# Side-chain requirements of an antibody Fv against an Ignisphaera NifU family protein

The target was a NifU family protein from Ignisphaera: MYRDNKFKLSYNEIKKALSNAEELYNRYRSPEAISKVVKVDGDKITVLFEGHFCKSCGVNDWIEDFKYILSDIGIEAEIIDIIEPSDVDAFWRIGVFKLKNIIYNKR

The starting antibody Fv had the sequence: VH: QVQLQQSGPRLVRPSQTLSLTCAISGDSVTNLDYAWSWIRQSPSRGLEWLGRTYYESKWTDDYAVSVKSRITVNPDTSRNQFTLQLNSVTPEDTALYYCARTPQLSLITPTSIEYWGQGTLVTVSS VL: QSALTQPASVSGSPGQSITISCTGTSSDIGVGFGVSWYQQHPDKAPKVLLYENSKRPSGVSSRFSGSKSGNTASLTISGLQAEDQADYHCSSLSVSLKYVFGGGTKLTVL

This is the structural model for those sequences.
Amino acid sequence: MYRDNKFKLSYNEIKKALSNAEELYNRYRSPEAISKVVKVDGDKITVLFEGHFCKSCGVNDWIEDFKYILSDIGIEAEIIDIIEPSDVDAFWRIGVFKLKNIIYNKR
Amino acid sequence: QVQLQQSGPRLVRPSQTLSLTCAISGDSVTNLDYAWSWIRQSPSRGLEWLGRTYYESKWTDDYAVSVKSRITVNPDTSRNQFTLQLNSVTPEDTALYYCARTPQLSLITPTSIEYWGQGTLVTVSS
Amino acid sequence: QSALTQPASVSGSPGQSITISCTGTSSDIGVGFGVSWYQQHPDKAPKVLLYENSKRPSGVSSRFSGSKSGNTASLTISGLQAEDQADYHCSSLSVSLKYVFGGGTKLTVL
């Protein structure tokens, strides 16, 4: 439910903006990293990142790139948590982002 | 209210295909917020999610690894229903089968499974 | 074999509290999707008791509470009643976005 949306956007507008960010990230970072927005809870979003980037240098930079993708489409956010697997063979990370501001651009 | 009504045969012989249908009322199989799942339950394995189909730009499916080679879940938009086909069944496929509406995971919804069909006990036996 | 581990059975007397655990790997239960708990009486479909680890749907008694710490979720039933005798299942989404379940716990009220 989007009733607690402090950014005054409809549920569909928030969904579309996050879907656009996901698609843009995947366009630029696939196949090394693939992102998927998997939860929205108030001003926090949870994004799953999967791929071989988990075995490369700069893992946090790959997650931080989602912040920059959001910024490119007018969404200001900060990373507030990174969740790492305890499983030795896992190829995923979770990024938790707090949405700070949305510069709404009607279309 | 959303209701899921199951139908299909209760007895299937080994090596044949198990086919079940789930009719949807109070919602549409094309609802972008949801996926349409099959779940089974047996004493030896408990609850086991088998797979789902959902619409996201195109019809997409996702299946449990344990049955991936034998399962198909198909939507039928004209009848507002979805089906399960499980090929090459053995007695190990004997179970209580449920259809369910599950959330579509790119969306702002809880992951709990609120709507289940009434269940169909399918026996695989010669 | 279930992806999530629950005790096979638990028992308690009316008025007591009991706790059912649900444990899995970080990939199966530690991703952050939230754990759901289901109550299932004989010959009925499972019914949601808790979602997102601890939230109760409308109509579910406050006697049912939940928590999650690390890769272990817990369901607590306080003030145990005869009608609480049922099977209890935990569920989560894995990192592969597939539903996983515990093996189920049969609760007997003595």

Residues were numbered sequentially along each chain, without an antibody numbering scheme. All structures and statements about binding came from computation, and none from experiment.

The site spanned helix, strand and loop residues of the target. In CDR-H3, heavy-chain Leu107 lay against helical Lys15, while Ile108 touched helical Tyr11 and strand residue Val40. Light-chain Val31, Phe33, Val95 and Leu97 covered a strand surface formed by target Lys36, Val38, Leu48, Trp92 and Ile94. Light-chain Ser26 and Ser27 hydrogen-bonded to the target around Ser86, Asp87 and Trp92. Each mutant was made from, and compared with, the best design so far, termed the reference.

## 1. Light-chain S27D + F33P

The S27D + F33P mutant ranked worse than the starting design. In CDR-L1, Ser27 had hydrogen-bonded to target Asp87 and Trp92, and Phe33 had rested on target Val38. The mutant could not be placed reliably, so its contacts were unknown. Repulsion from Asp87 and loss of the aromatic ring were both plausible causes.

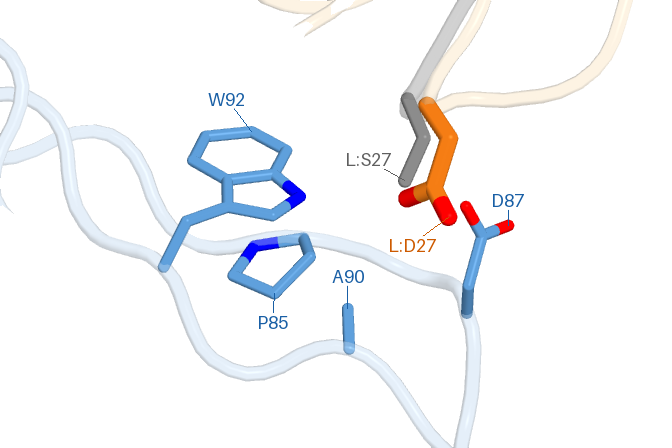
Light-chain S27D is overlaid on the reference pose, with the old side chain gray, the new one orange and target Pro85, Asp87, Ala90 and Trp92 blue. Only one of the repeated predictions is pictured each time, with dashes for its possible hydrogen bonds; some don't hold up in repeat predictions, and the text doesn't count them.

## 2. Heavy-chain L105I

L105I was predicted to be neutral and was not retained. Leucine at this CDR-H3 position had only grazed target Lys36 and Val38. Isoleucine settled against Lys36, and light-chain Ser26 gained packing with target Ser86, but the two aliphatic isomers appeared to serve about equally well.

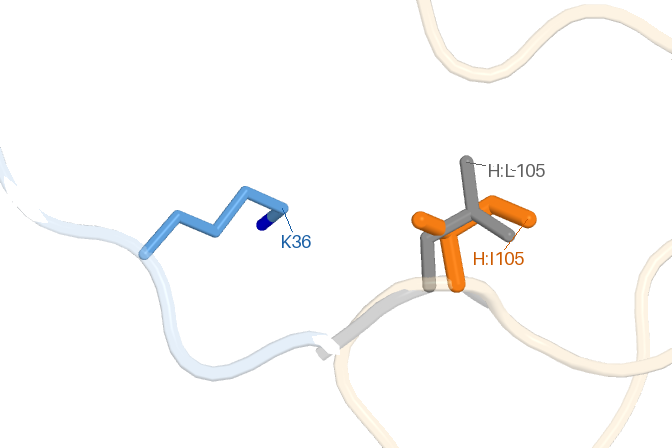
Heavy-chain L105I is shown beside target Lys36.

## 3. Light-chain S26I

With S26I, predicted binding was essentially unchanged, and the reference stood. Ser26 had hydrogen-bonded to target Ser86 and Asp87, whereas isoleucine merely brushed Ile83, Glu84 and Ser86. The serine's bonds probably contributed little net stability, as is common where water can replace them.

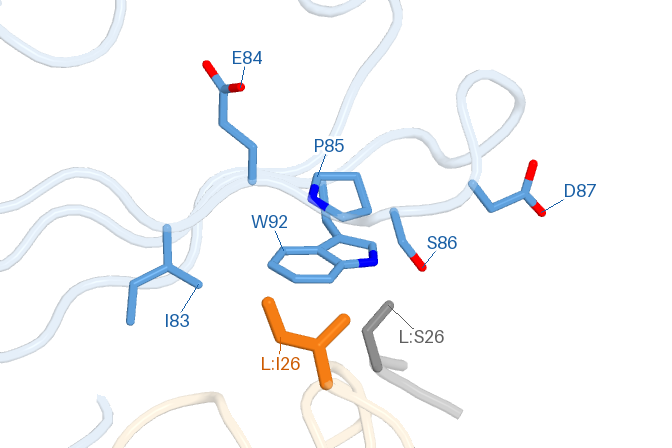
Light-chain S26I is shown with target Ile83 through Asp87 and Trp92.

## 4. Heavy-chain L107T + light-chain S26N

The L107T + S26N mutant ranked far better and became the reference. Heavy-chain Thr107 gave up the leucine's packing on target Lys15 and lay loosely near Tyr11 and Val38 to Val40. Light-chain Asn26 kept a hydrogen bond to the target Ser86 backbone and packed against that residue.

Elsewhere, heavy-chain Ser106 gained packing on target Val37 and a backbone hydrogen bond with Val38, and heavy-chain Glu56 formed a salt bridge with target Lys36. Light-chain Val31 and Leu97 lost contact with target Ile94 and Lys36, respectively. Threonine favors extended backbones and may have helped CDR-H3 pair with the target strand, although neither change could be credited alone.

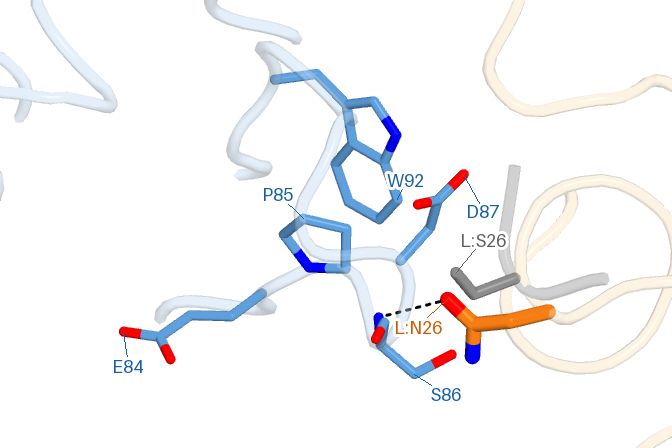
Light-chain S26N is shown beside target Glu84 through Asp87 and Trp92.

## 5. Heavy-chain I108F + light-chain V95P

Predicted binding was far weaker for I108F + V95P. In the reference, heavy-chain Ile108 contacted target Tyr2, Tyr11 and Val40, and light-chain Val95 lay on target Trp92 and Ile94. No dependable arrangement emerged for the mutant. The bulkier ring may have disturbed CDR-H3, or proline may have distorted CDR-L3.

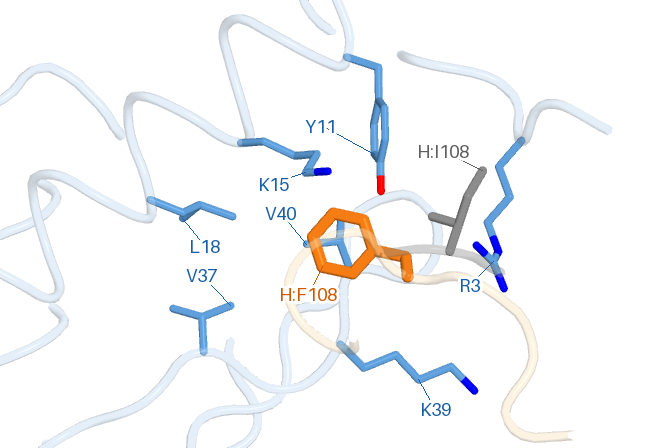
Heavy-chain I108F is superposed on the reference pose near target Tyr11, Lys15 and Val40.

## 6. Light-chain N26G

N26G alone made the Fv much less likely to bind, by the model. Asn26 had packed against target Ser86 and bonded to its backbone, while the glycine mutant had no trustworthy placement. Because isoleucine had earlier given up hydrogen bonding here without penalty, the loss of all side-chain contact or a more flexible CDR-L1 seemed likelier causes than the bond alone.

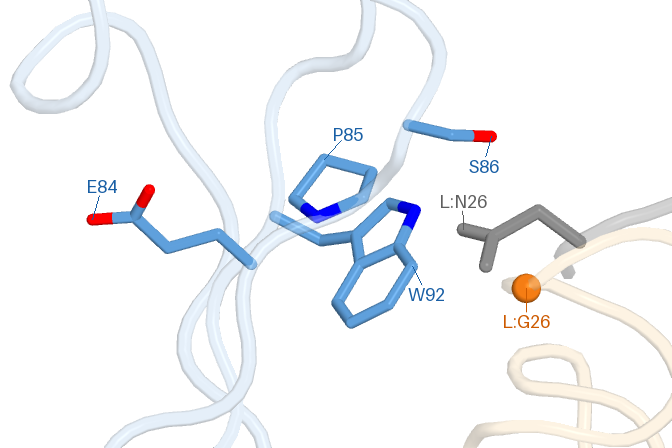
Light-chain N26G is shown with target Glu84, Pro85, Ser86 and Trp92.

## 7. Heavy-chain S106G

The S106G mutant was predicted to bind far more tightly and was carried forward. Serine had packed against target Val37 and paired its backbone with Val38, whereas glycine made backbone hydrogen bonds with both. Light-chain Leu97 also regained target Lys36, although heavy-chain Glu56 came near the like-charged target Glu22. Glycine's small size and conformational freedom probably let CDR-H3 fit the strand more closely.

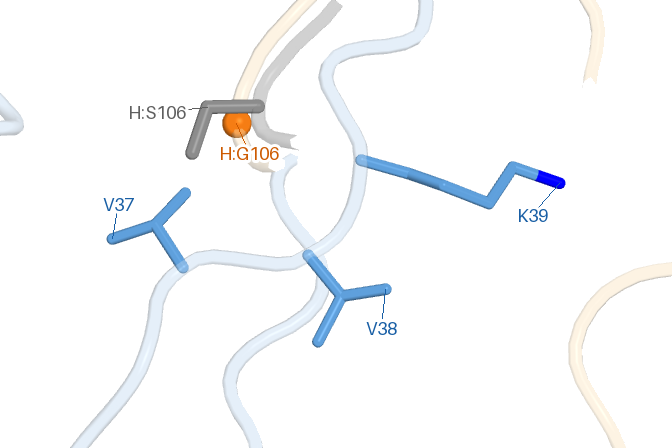
Heavy-chain S106G is shown alongside target Val37, Val38 and Lys39.

## 8. Light-chain F33H

F33H was predicted to be strongly deleterious. Phenylalanine had spanned target Val38, Thr46 and Ile94, but histidine kept only Val38. New contact between light-chain Val95 and target Ile94 did not compensate. The smaller, more polar ring appeared poorly suited to this largely nonpolar patch.

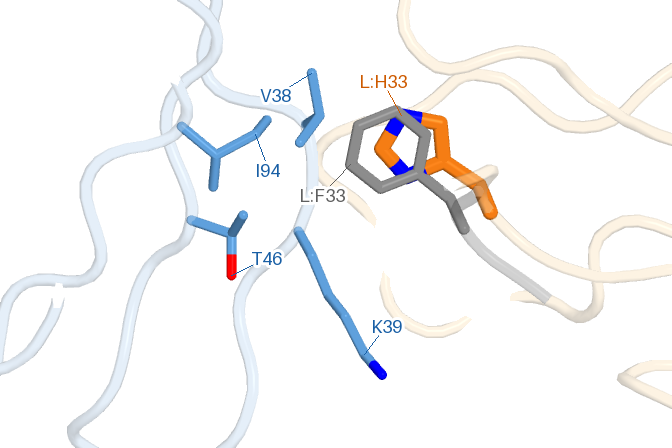
Light-chain F33H is shown among target Val38, Lys39, Thr46 and Ile94.

## 9. Light-chain N26R + L97E

The N26R + L97E mutant ranked far worse. Asn26 had engaged target Ser86, and Leu97 in CDR-L3 had nestled against target Lys36, Val38 and Leu48. The new complex was too uncertain for contacts to be assigned. Despite the nearby lysine, glutamate may have been costly to bury against valine and leucine, and arginine may have fitted the target loop poorly.

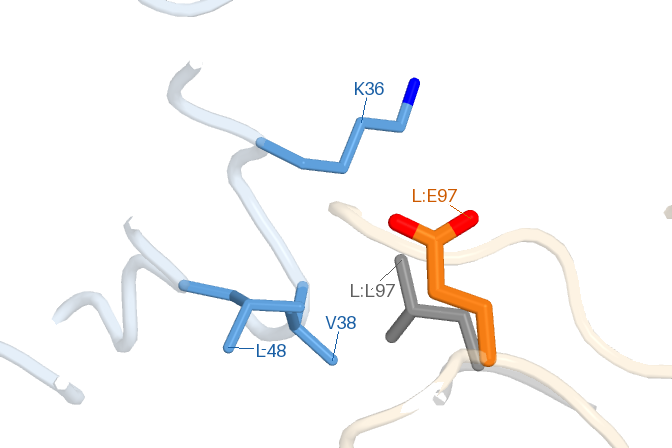
Light-chain L97E is laid onto the reference pose beside target Lys36, Val38 and Leu48.

## 10. Heavy-chain I108F + light-chain N26S

For I108F + N26S, predicted binding was much weaker. Heavy-chain Phe108 kept the packing on target Tyr11 and Val40 and reached Ile14 and Tyr104, but lacked isoleucine's backbone hydrogen bond to Tyr11. Light-chain Ser26 still bonded to the target Ser86 backbone.

Light-chain Val31 and Leu97 lost target Ile83 and Lys36, while target Asp41 gained a salt bridge with light-chain Lys55 and a like-charged neighbor in light-chain Glu52. These rearrangements suggested a shift across the interface that outweighed the added packing, with either change possibly responsible.

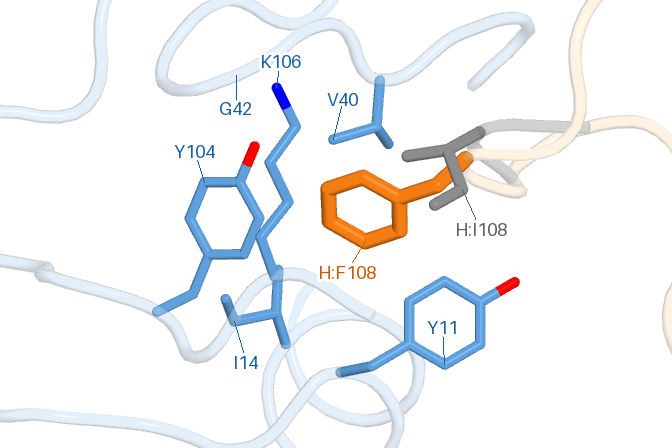
Heavy-chain I108F is shown with target Tyr11, Ile14, Val40 and Tyr104.

## 11. Heavy-chain D33G + L105W

By the model, D33G + L105W was far less likely to bind. Asp33 in CDR-H1 had formed a salt bridge with target Lys15 and a hydrogen bond to Tyr11, while glycine scarcely reached Lys15. Trp105 traded the leucine's contact with target Lys36 for packing on Val38 and a backbone bond to Lys15.

Heavy-chain Gly106, Thr107 and Ile108 lost backbone hydrogen bonds to target Val37, Val40 and Tyr11, respectively. Both the missing charge pair and the disrupted strand pairing could have contributed.

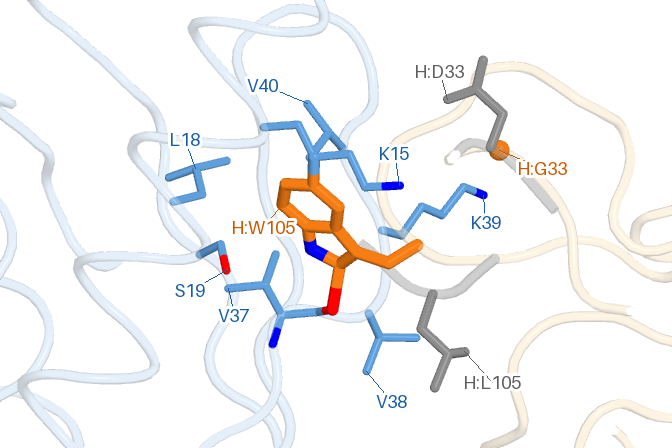
Heavy-chain D33G + L105W is shown with target Lys15, Leu18, Ser19 and Val37 through Val40.

## 12. Heavy-chain I113R + light-chain N26S

The I113R + N26S mutant was predicted to bind much more weakly. Neither residue at heavy-chain position 113 made persistent target contact, and light-chain Ser26 only skimmed the target loop that asparagine had held at Ser86. Heavy-chain Gly106 and Ile108 lost their backbone bonds to target Val37 and Tyr11. Two unfavorable mutants sharing N26S hinted that asparagine mattered, but arginine could also have reshaped CDR-H3 indirectly.

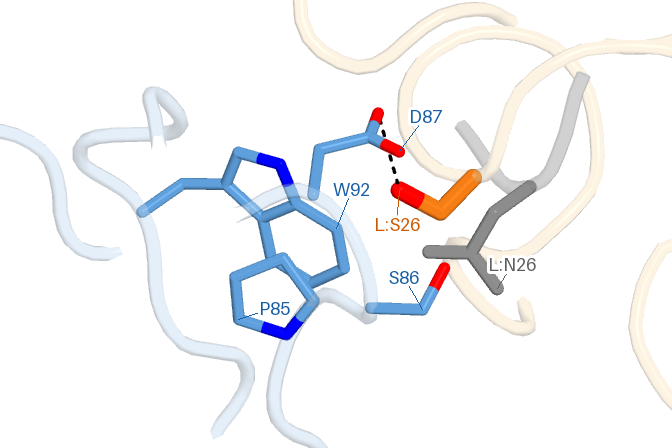
Light-chain N26S is shown near target Pro85, Ser86, Asp87 and Trp92.

## 13. Heavy-chain I108D + light-chain V31A

I108D + V31A was predicted to be beneficial and became the reference. Heavy-chain Asp108 preserved isoleucine's packing on target Tyr11 and Val40 and its backbone bond to Tyr11. It added a side-chain hydrogen bond to Tyr11 and a salt bridge with target Arg107, while heavy-chain Asp33 lost its own bond to that tyrosine.

Light-chain Ala31 stayed on target Trp92 but no longer reached Ile83. The aspartate's new polar contacts offered a plausible explanation, though the two changes were not tested separately.

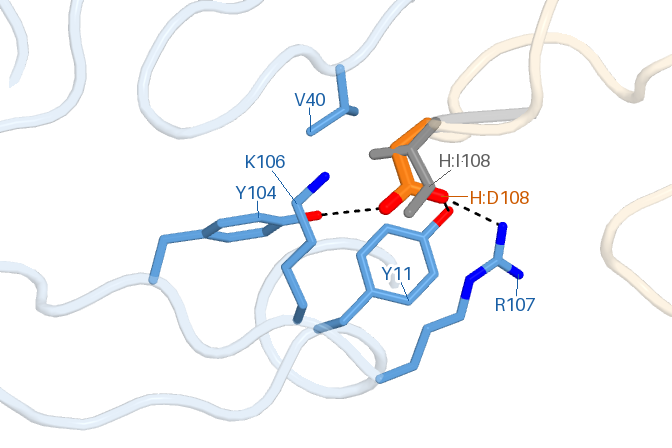
Heavy-chain I108D is shown among target Tyr11, Val40, Tyr104, Lys106 and Arg107.

## 14. Heavy-chain E56D + T109Q

The E56D + T109Q mutant ranked about level with the reference and was not kept. In CDR-H2, the shorter Asp56 lost the salt bridge with target Lys36 but also escaped target Glu22, effects that may have cancelled. Gln109, like threonine before it, made only marginal contact with target Arg107. Light-chain Phe33 gained a backbone bond to target Lys39 without evident benefit.

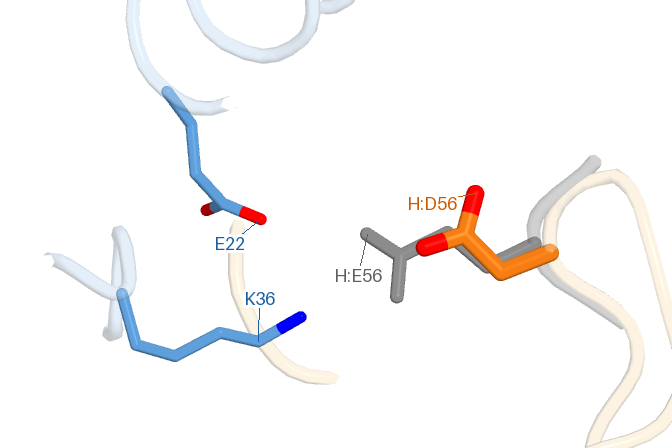
Heavy-chain E56D is shown with target Glu22 and Lys36.

## 15. Heavy-chain G106M + light-chain S27V

Predicted binding was weaker with G106M + S27V. Heavy-chain Met106 reached target Leu18, Ser19 and Val37, and light-chain Val27 firmed up the serine's slight contact with target Trp92. However, Met106 kept backbone pairing only with Val38, and heavy-chain Asp108 lost its packing on target Val40. As with serine at position 106, a side chain may have hindered close strand pairing, although a cost from Val27 could not be excluded.

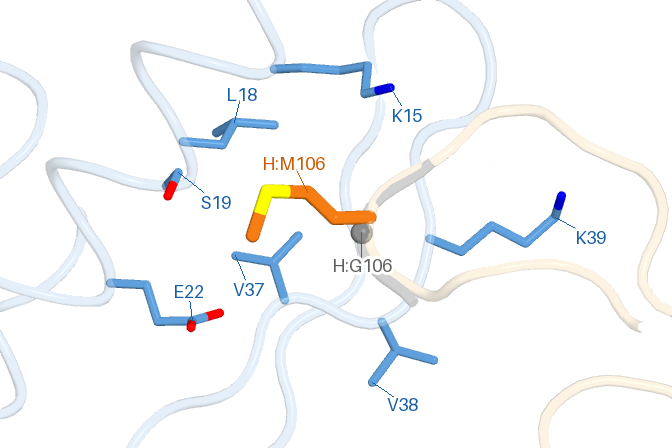
Heavy-chain G106M is shown near target Leu18, Ser19, Val37 and Val38.

## 16. Light-chain A31D + V95Y

A31D + V95Y was predicted to be highly deleterious. Asp31 lost the alanine's contact with target Trp92, whereas Tyr95 extended the valine's footprint from Trp92 to target Ile83 and Ile94. Light-chain Phe33 exchanged target Thr46 and Ile94 for Lys39, and light-chain Asn26 lost its packing on target Ser86. Tyrosine may have crowded Phe33 off its patch, and aspartate may have been unsuited to the nonpolar surface.

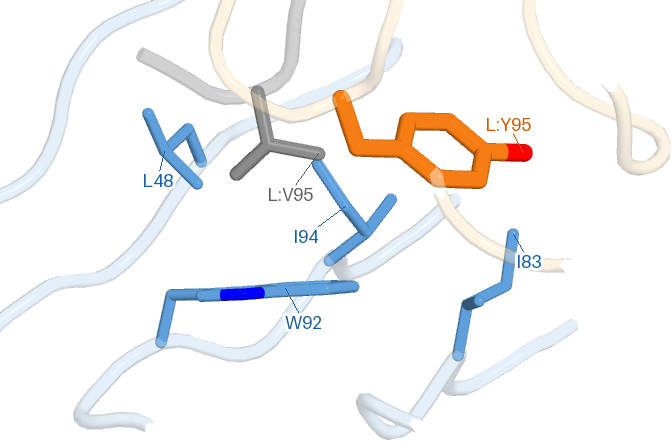
Light-chain V95Y is shown against target Leu48, Ile83, Trp92 and Ile94.

## The final design and the preferences of the site

Mutant 13 was the best design overall and ranked far better than the start: VH: QVQLQQSGPRLVRPSQTLSLTCAISGDSVTNLDYAWSWIRQSPSRGLEWLGRTYYESKWTDDYAVSVKSRITVNPDTSRNQFTLQLNSVTPEDTALYYCARTPQLGTDTPTSIEYWGQGTLVTVSS VL: QSALTQPASVSGSPGQSITISCTGTNSDIGAGFGVSWYQQHPDKAPKVLLYENSKRPSGVSSRFSGSKSGNTASLTISGLQAEDQADYHCSSLSVSLKYVFGGGTKLTVL

It carried heavy-chain S106G + L107T + I108D and light-chain S26N + V31A, and its interface was predicted with confidence.

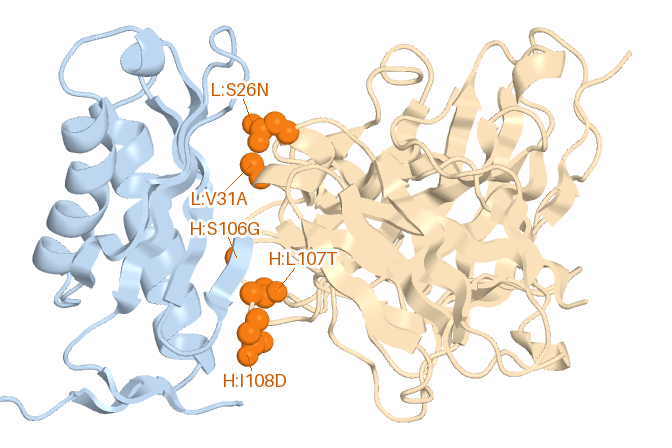
The whole final complex is shown with the target pale blue, the binder pale orange and side chains that differ from the start as orange spheres.

In the heavy chain, the predictions favored a CDR-H3 backbone paired with the target strand from Val37 to Val40. Glycine at position 106 had the most direct support, while Thr107 and Asp108 each entered alongside another change. Acidic residues complemented the surrounding target charges: heavy-chain Asp33 met Lys15 and Arg107, Asp108 met Arg107 while bonding to Tyr11, and Glu56 met Lys36, although this last bridge seemed dispensable.

In the light chain, the predictions favored asparagine at position 26 against target Ser86 and a nonpolar aromatic ring at position 33 over target Val38, Thr46 and Ile94. Small nonpolar residues at positions 31 and 95 covered target Trp92, and Leu97 covered target Lys36, Val38 and Leu48.

The clearest residues to avoid were light-chain Gly26 and His33. Paired changes also argued, less directly, against proline or acidic residues in the light chain's nonpolar contacts, and against bulky replacements at heavy-chain positions 105, 106 and 108 or light-chain position 95. Mutants that gained side-chain packing while losing CDR-H3 backbone hydrogen bonds consistently ranked worse.